# Minibinder substitutions against an Actinoplanes ArsR/SmtB family transcription factor

The binder covered a mostly helical surface of an ArsR/SmtB family transcription factor from Actinoplanes. That surface combined a patch near the N-terminus with a long C-terminal stretch of aromatic, aliphatic and charged side chains. The 77-residue minibinder met it with helices 2, 3 and 4 and adjoining loops.

Target sequence: MPTSELDASFAALSDPVRRALVSRLARGEATVGELAEPFALTQQAISHHVGVLRRCGLVEQRREGTRRPCRLRADQLALVGGWIDEQRRVWDDRLDVLTRHLEAQ

Starting binder: MAEEYLKKFEKLREEAIKKLKEKGPDEEESIRLVNEAYSPIAEFLQNPAQVKLLGIPKGREIVESKLKRFKKIVENV

Predicted starting complex, target first:
């Protein structure tokens, strides 16, 4: 995953409203109107958040007649999670090497 | 938040190196491995884009887990 795309995804996911939107879309697609119902925010504010998620590639929106449902790009979210898992593995491996070395002394 | 974590990791790194130097001159490899364990975490904590993970509870959990693990290693030096 390109670094710039990953950086955009971290910035997008640092906002709690956007994380809640991602969680909701993980359960199924929804229009901006449907996404806005559980929040104390305007549809315009939710539409802005969806725009941020679309620009980093985590959400796509299609036209379906008069509806514009949003759906989560689960494959793109998995790439973000994969990067996090790899960093955790690198950190653990380095700590493991240090531990084994010190225990052998 | 990131700055606070970095200071904690750096203090632990300094403590480990001090203890290793007190053991004698033959701890160069141990000191190198302390720095190699420290460096990727420090680089993450200094990256403005990557530290946004700390806005996510799971991201904080991961960093705190490694801090606890590093602290235990340093205590046992």
């Amino acid at each position: 995953m390109p670094t710039s795309e990953l950086d955009a995804s971290f910035a997008a996911l640092s906002d709690p409203v956007r994380r809640a939107l991602v969680s909701r879309l993980a359960r199924g697609e929804a229009t901006v109107g449907e996404l806005a119902e559980p929040f104390a925010l305007t549809q315009q504010a939710i539409s802005h958040h969806v725009g941020v998620l679309r620009r980093c590639g985590l959400v796509e929106q299609r036209r379906e007649g008069t509806r514009r449902p949003c759906r989560l790009r689960a494959d793109q979210l998995a790439l973000v999670g994969g990067w996090i898992d790899e960093q955790r593995r690198v950190w653990d491996d380095r700590l493991d090497v240090l531990t084994r070395h010190l225990e052998a002394q | 938040m990131a700055e606070e974590y970095l200071k904690k990791f750096e203090k632990l790194r300094e403590e480990a190196i001090k203890k290793l130097k007190e053991k004698g001159p033959d701890e160069e490899e141990s000191i190198r491995l302390v720095n190699e364990a420290y460096s990727p975490i420090a680089e993450f904590l200094q990256n403005p884009a990557q530290v946004k993970l700390l806005g996510i509870p799971k991201g904080r959990e991961i960093v705190e887990s490694k801090l606890k693990r590093f602290k235990k290693i340093v205590e046992n030096v």

All structures and binding effects described here were computed, and none was measured. Each round was compared with the baseline, the best design up to that point. Substitutions always refer to the binder.

## Round 1: F44P + K58R

Binder F44 lay against target W83 and W91, while K58 only grazed target R88. The pair was predicted to be deleterious and was dropped. P44 hardly reached either tryptophan, and R58 formed a salt bridge with target D85 but sat near the like-charged R88. Losing the aromatic ring and putting proline in helix 2 probably outweighed the new bridge.

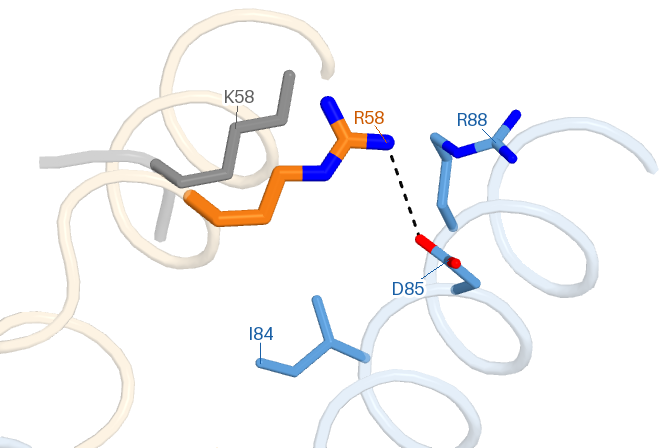
K58R near target I84, D85 and R88, with the old side chain gray, the new one orange and target residues blue. These views use one predicted model apiece and draw its polar contacts as dashes; a bond that most other predictions lack is treated as absent in the text.

## Round 2: Q50W + K52Q + V77I

Binder Q50 touched target W83, K52 rested on target F10 and A11, and V77 skimmed target L102. Predicted affinity was about unchanged, so the baseline stayed. W50 added target F10, Q52 kept the lysine's partners, and I77 settled against target L102. Extra hydrophobic contact at these edges apparently offered little.

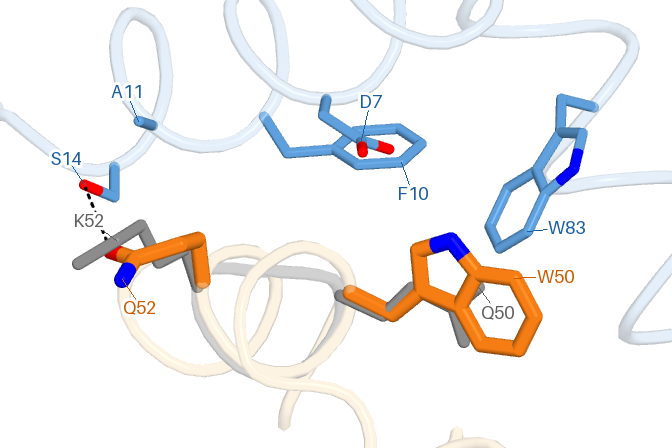
K52Q and Q50W with target D7, F10, A11, S14 and W83.

## Round 3: L20F + E29R + A49S

Binder L20 scarcely reached target L102, E29 leaned on target H101, and A49 touched target D7. The set was predicted to be neutral and was not kept. F20 met target L102, R29 stayed on H101, and S49 hydrogen-bonded to D7. An exposed hydrogen bond competes with water, which may explain the lack of gain.

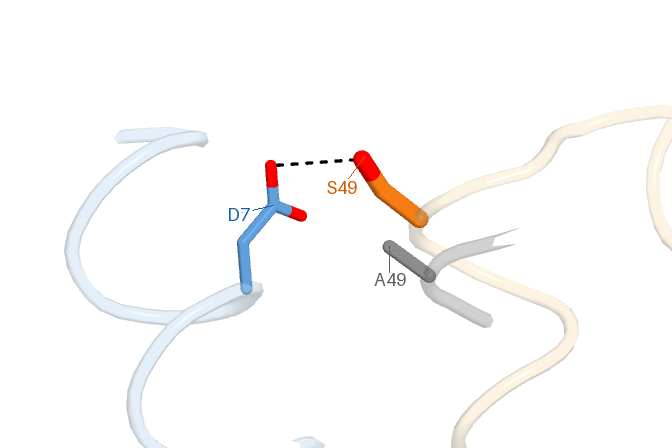
A49S beside target D7.

## Round 4: E36S + I62Y

Binder E36 made a backbone hydrogen bond to target R94, and I62 lay against target R88 and W91. The computed effect was neutral, leaving the baseline in place. S36 added a side-chain hydrogen bond to target R94, while Y62 bonded to target D92 and the R88 backbone. Binder R69 lost its salt bridge to target D92, so gains and losses may have cancelled.

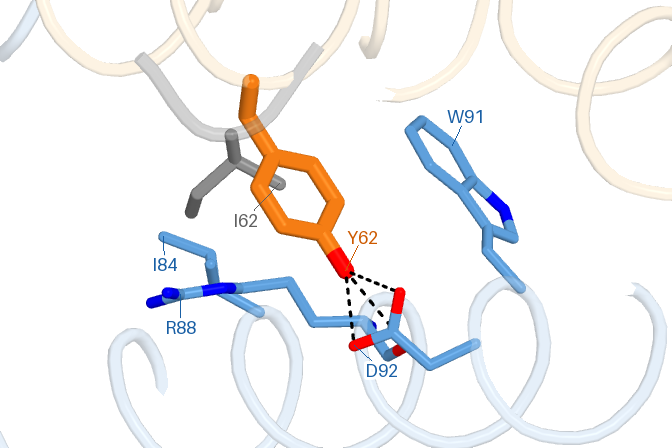
I62Y among target I84, R88, W91 and D92.

## Round 5: K52R + I56Y + I62A

Binder K52 contacted target F10 and A11, I56 contacted target L13 and R19, and I62 contacted target R88 and W91. Predicted affinity fell, and the variant was discarded. R52 kept the same partners, Y56 exchanged target L13 for I84, and A62 retained only R88. Tyrosine may have fitted poorly where isoleucine had reached the leucine, although its effect was not isolated.

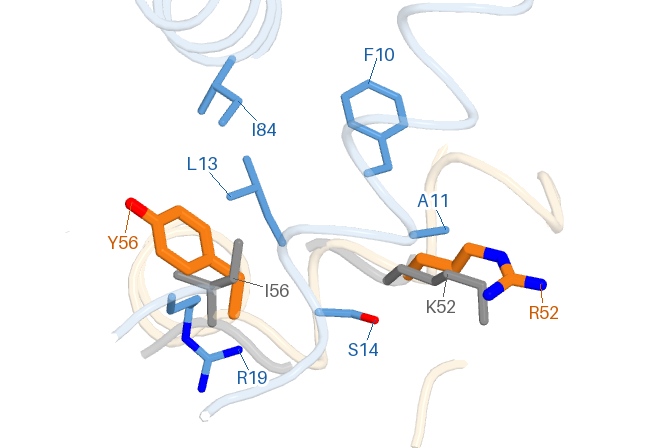
K52R and I56Y with target F10, A11, L13, S14, R19 and I84.

## Round 6: E61D + I62A

Binder E61 had no stable partner on the target, and I62 rested on target R88 and W91. This pair was computed to be favorable and became the baseline. D61 just reached target R88, and A62 touched R88 without W91. A short acid near the arginine may have helped, but the contacts did not clearly explain the gain. Because I62A also appeared in round 5, that earlier loss more likely came from K52R or I56Y.

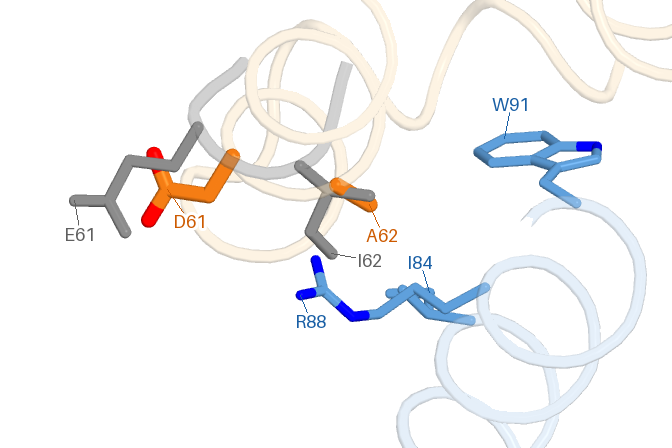
I62A and E61D near target I84, R88 and W91.

## Round 7: I41W + A49F

Binder I41 sat against target W91, and A49 against target D7. The two substitutions were predicted to be strongly deleterious and were rejected. Both new rings kept the old partners, so contacts alone did not account for the drop. W41 may have crowded the target tryptophan, and F49 placed a nonpolar ring beside a carboxylate that prefers water.

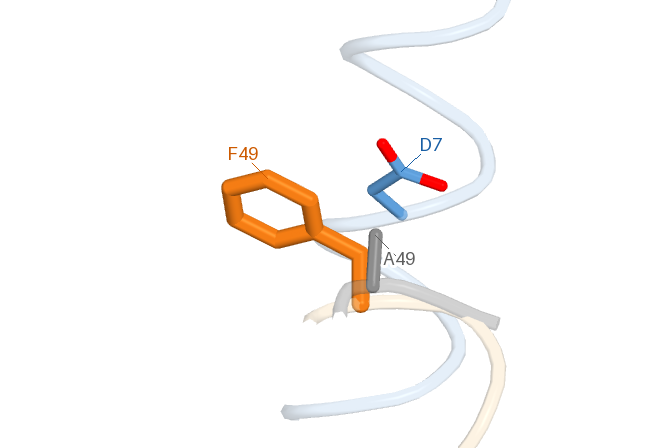
A49F beside target D7.

## Round 8: E29D + L53F

Binder E29 touched target H101, while L53 nestled among target F10, W83 and I84. The result was computed to be unfavorable, and the baseline held. The shorter D29 nearly lost target H101, whereas F53 retained the leucine's neighbors. Reduced reach at 29 or an awkward ring fit at 53 could have been responsible.

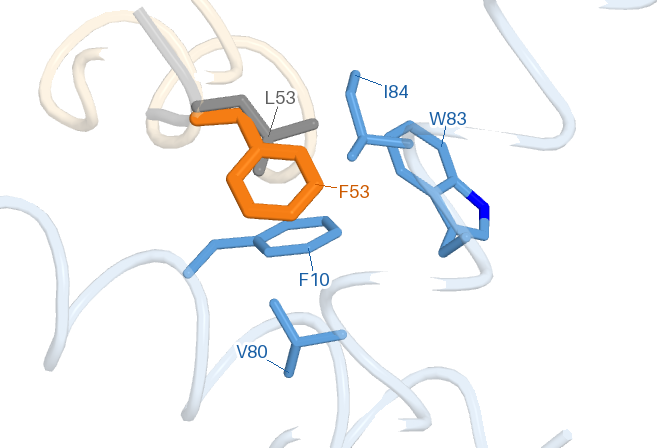
L53F among target F10, V80, W83 and I84.

## Round 9: E29M + E36A + I41S

Binder E29 contacted target H101, the E36 backbone bonded to target R94, and I41 contacted target W91. Predicted affinity fell sharply, and nothing was carried forward. Each replacement kept its partner, but the surroundings rearranged: binder F9 reached target W91, and binder F44 lost both W83 and W91. The small, polar S41 plausibly weakened the hydrophobic seat for target W91.

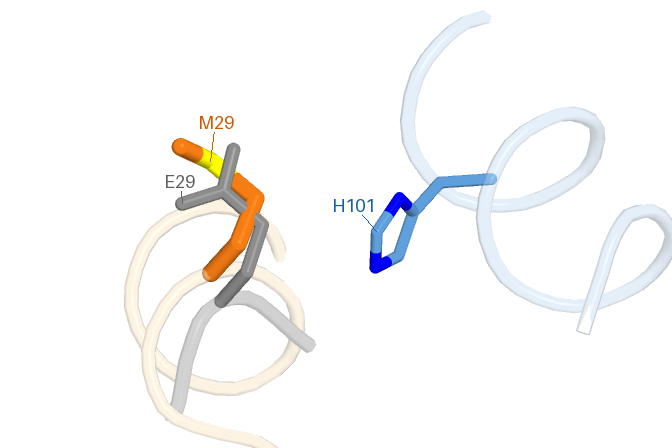
E29M beside target H101.

## Round 10: S30D + L53I + K66A

Binder S30 hydrogen-bonded to target H101, and L53 touched target F10, W83 and I84. Binder K66 lay along target W91 and L95 and formed a salt bridge with D92, close to the positive R88. The combination was predicted to be beneficial and was adopted.

D30 kept the hydrogen bond and added target L102, while I53 preserved the hydrophobic contacts. A66 largely withdrew from the interface, and binder S65 gained a hydrogen bond to target R88. Relief of repulsion near that arginine may have repaid the lost salt bridge, though no substitution could be credited alone.

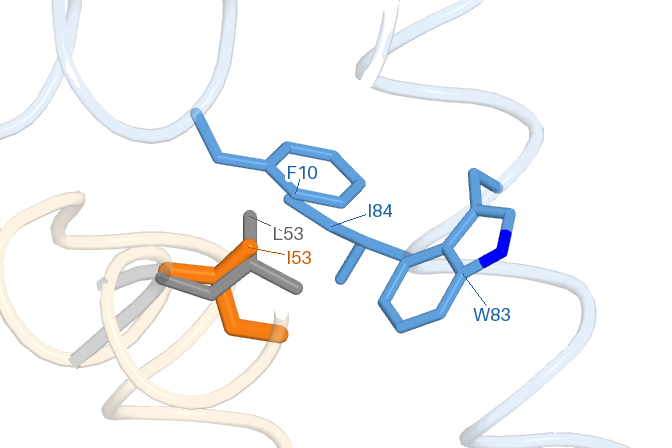
L53I among target F10, W83 and I84.

## Round 11: E36Y + P40D + K58Y

Binder E36 bonded through its backbone to target R94, and P40 lay against target W91 and R94. Binder K58 touched target G81 and I84 and paired with D85. The set was computed to be highly unfavorable and was abandoned.

Y36 lost the backbone bond, D40 formed a salt bridge with target R94 but left W91, and Y58 hydrogen-bonded to D85 while leaving G81 and I84. The new polar contacts seemed a poor exchange for close nonpolar fit.

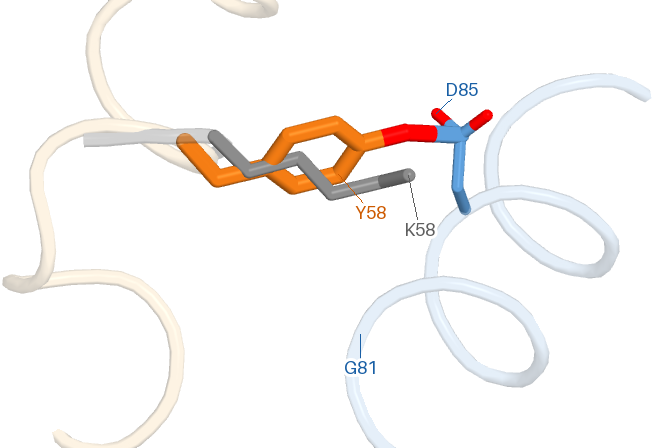
K58Y near target G81 and D85, with the old binder laid onto the new pose.

## Round 12: K52P + G55K + V63M

Binder K52 rested on target F10 and A11, the G55 backbone bonded to target R19, and V63 touched target W91. Predicted affinity rose, making this the new baseline. P52 and M63 kept their predecessors' partners, and K55 added target S14 while preserving the backbone bond. Binder I56 gained target F10 and I84, although F44 lost target W83. Helix 3 and the following loop may have seated more closely, with proline tolerated near the start of the helix.

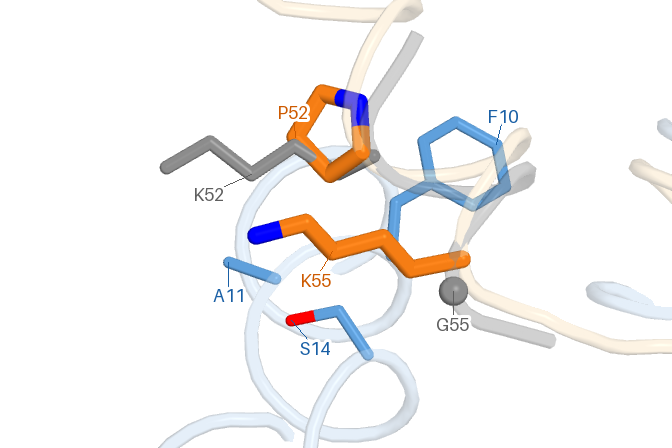
K52P and G55K with target F10, A11 and S14.

## Round 13: A49S + Q50A + K58Q

Binder A49 touched target D7, Q50 touched target W83, and K58 met target G81, I84 and D85. These substitutions were predicted to be neutral and were not retained. S49 again bonded to target D7, and A50 left the interface as binder F44 regained target W83. Q58 stayed on target I84 and hydrogen-bonded to D85 and the G81 backbone, apparently standing in for the salt bridge.

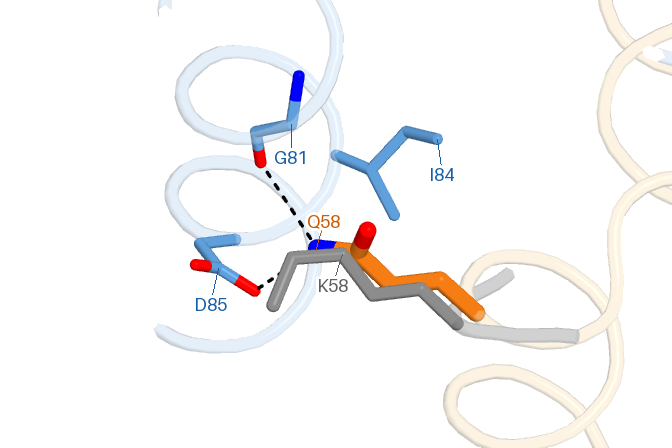
K58Q with target G81, I84 and D85.

## Round 14: F44W + I73Y

Binder F44 contacted target W91, and I73 contacted target L95 and L98. Predicted affinity declined, so the baseline remained. W44 added target Q87, while Y73 moved from target L95 toward L102. Binder D30 lost target L102 and binder I56 lost target I84, suggesting that the larger rings disturbed the fit elsewhere.

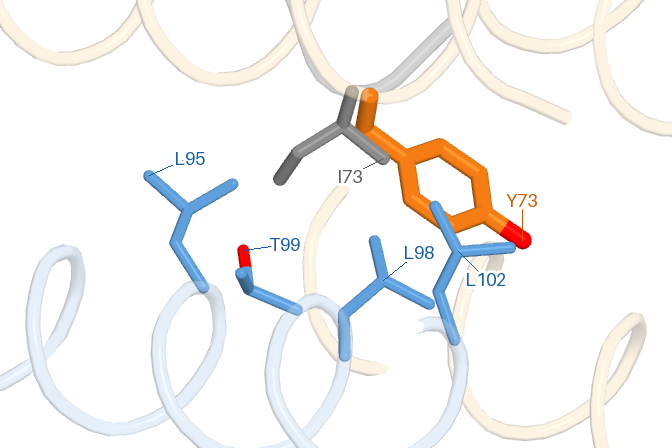
I73Y near target L95, L98, T99 and L102.

## Round 15: A37Q + P40T + A62S

Binder A37 lay against target R94, P40 against target V90, W91 and R94, and A62 against target R88. The trio was predicted to be severely deleterious and was dropped. No reliable binding arrangement emerged, so new contacts could not be assigned. Larger or more polar side chains at 37 and 40 may have kept helix 2 from lying close to the target.

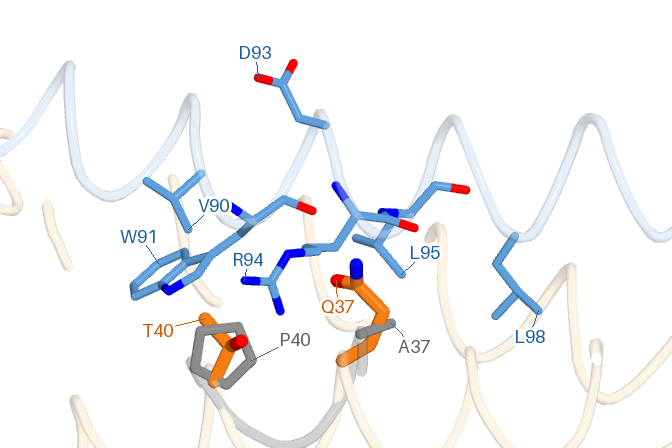
P40T and A37Q near target V90, W91, D93, R94, L95 and L98, with the variant laid onto the earlier design's pose.

## Round 16: E29A + L33G + P52F

Binder E29 by then only brushed target H101, L33 touched target V97 and H101, and P52 touched target F10 and A11. Predicted affinity dropped steeply, and the variant was discarded. The binder's placement was too uncertain to read contacts from. Glycine removed a hydrophobic side chain and probably loosened helix 2, while F52 may have been too bulky for its site.

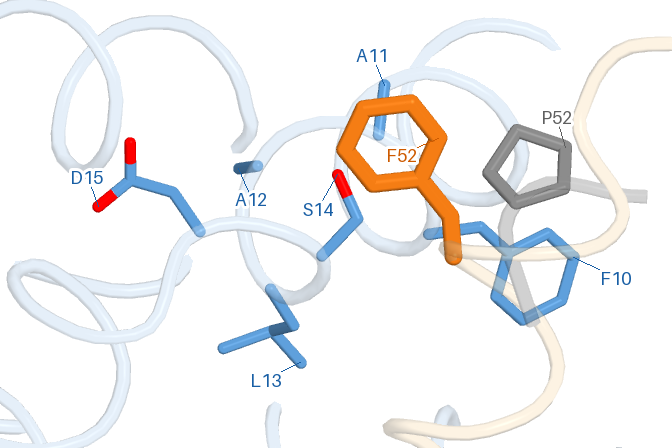
P52F near target F10, A11, A12, L13, S14 and D15, with the variant laid onto the earlier design's pose.

## Round 17: F44W + P57A + A62R

Binder F44 touched target W91, P57 touched target R19, and A62 touched target R88. The outcome was computed to be very unfavorable, and the baseline stood. W44 reached target W83 as well as W91, but A57 lost target R19. R62 paired with target D85 while pressing against R88, and binder S65 lost its hydrogen bond to that arginine. Charge repulsion was a likely contributor.

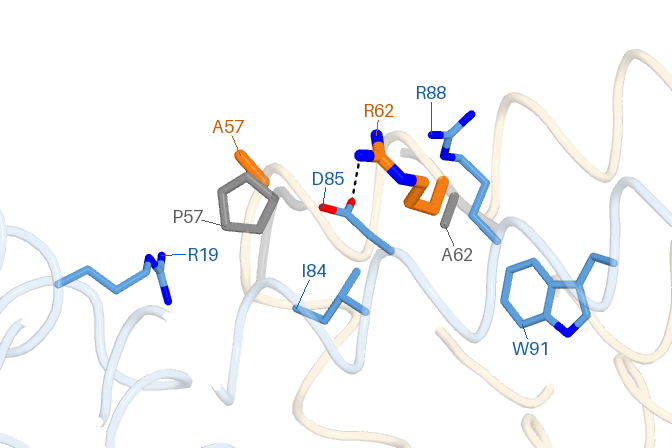
A62R and P57A with target R19, I84, D85, R88 and W91.

## Round 18: P40E + K55M + F70V

Binder P40 contacted target V90, W91 and R94, K55 contacted target S14 and R19, and F70 contacted target L95. The set was predicted to be strongly deleterious and was rejected. Modelling found no trustworthy position for the binder. E40 would have put a charge beside nonpolar groups, and V70 would have offered target L95 less surface, but neither effect was isolated.

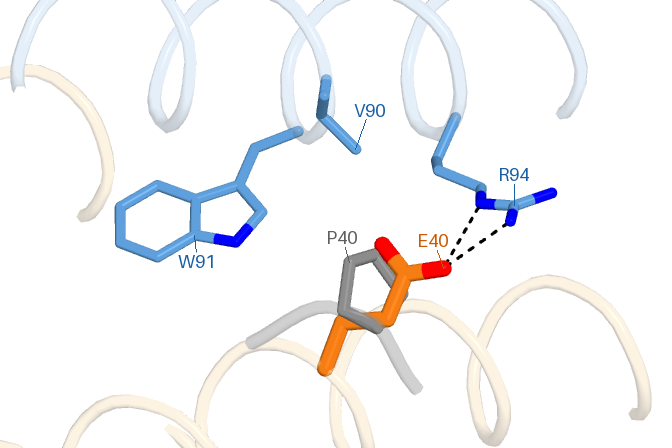
P40E near target V90, W91 and R94.

## The resulting design

The best design was the baseline set in round 12, carrying S30D + K52P + L53I + G55K + E61D + I62A + V63M + K66A. Its predicted affinity was far higher than that of the starting binder, and its interface was modelled with confidence.

Final binder: MAEEYLKKFEKLREEAIKKLKEKGPDEEEDIRLVNEAYSPIAEFLQNPAQVPILKIPKGRDAMESALKRFKKIVENV

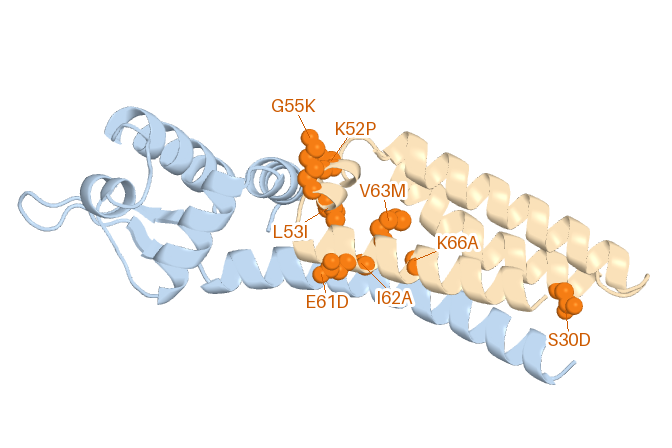
The whole final complex, with the target pale blue, the binder pale orange and side chains that differ from the start as orange spheres.

## What the predictions favor at this target

The predictions favored a close nonpolar fit around target W91, supplied by binder P40, I41, F44 and M63. Every variant that replaced P40, I41 or F44 lost predicted affinity, though always alongside other substitutions. Binder L33, V34, F70 and I73 continued that surface over target L95, V97 and L98, with a small A37 against target R94.

At the patch around target F10 and I84, the favored design used aliphatic I53 and I56 with a compact P52. Target R19 met binder P57 and the backbone of K55.

Near target R88, the predictions favored small or acidic binder residues (D61, A62, S65 and A66), although tyrosine at 62 was tolerated in one combination. Other polar contacts joined binder D30 to target H101, binder R69 to target D92 and D96, and binder position 58, as lysine or glutamine, to target D85.

The predictions argued against added positive charge beside target R88, polar residues at binder 40 and 41, glycine at 33, and larger aromatic rings at 41, 44, 49, 52, 53, 56 and 73. These cautions were inferred from combined substitutions. Extra contacts at the rim, through binder 20, 49, 50 or 77, brought no predicted benefit.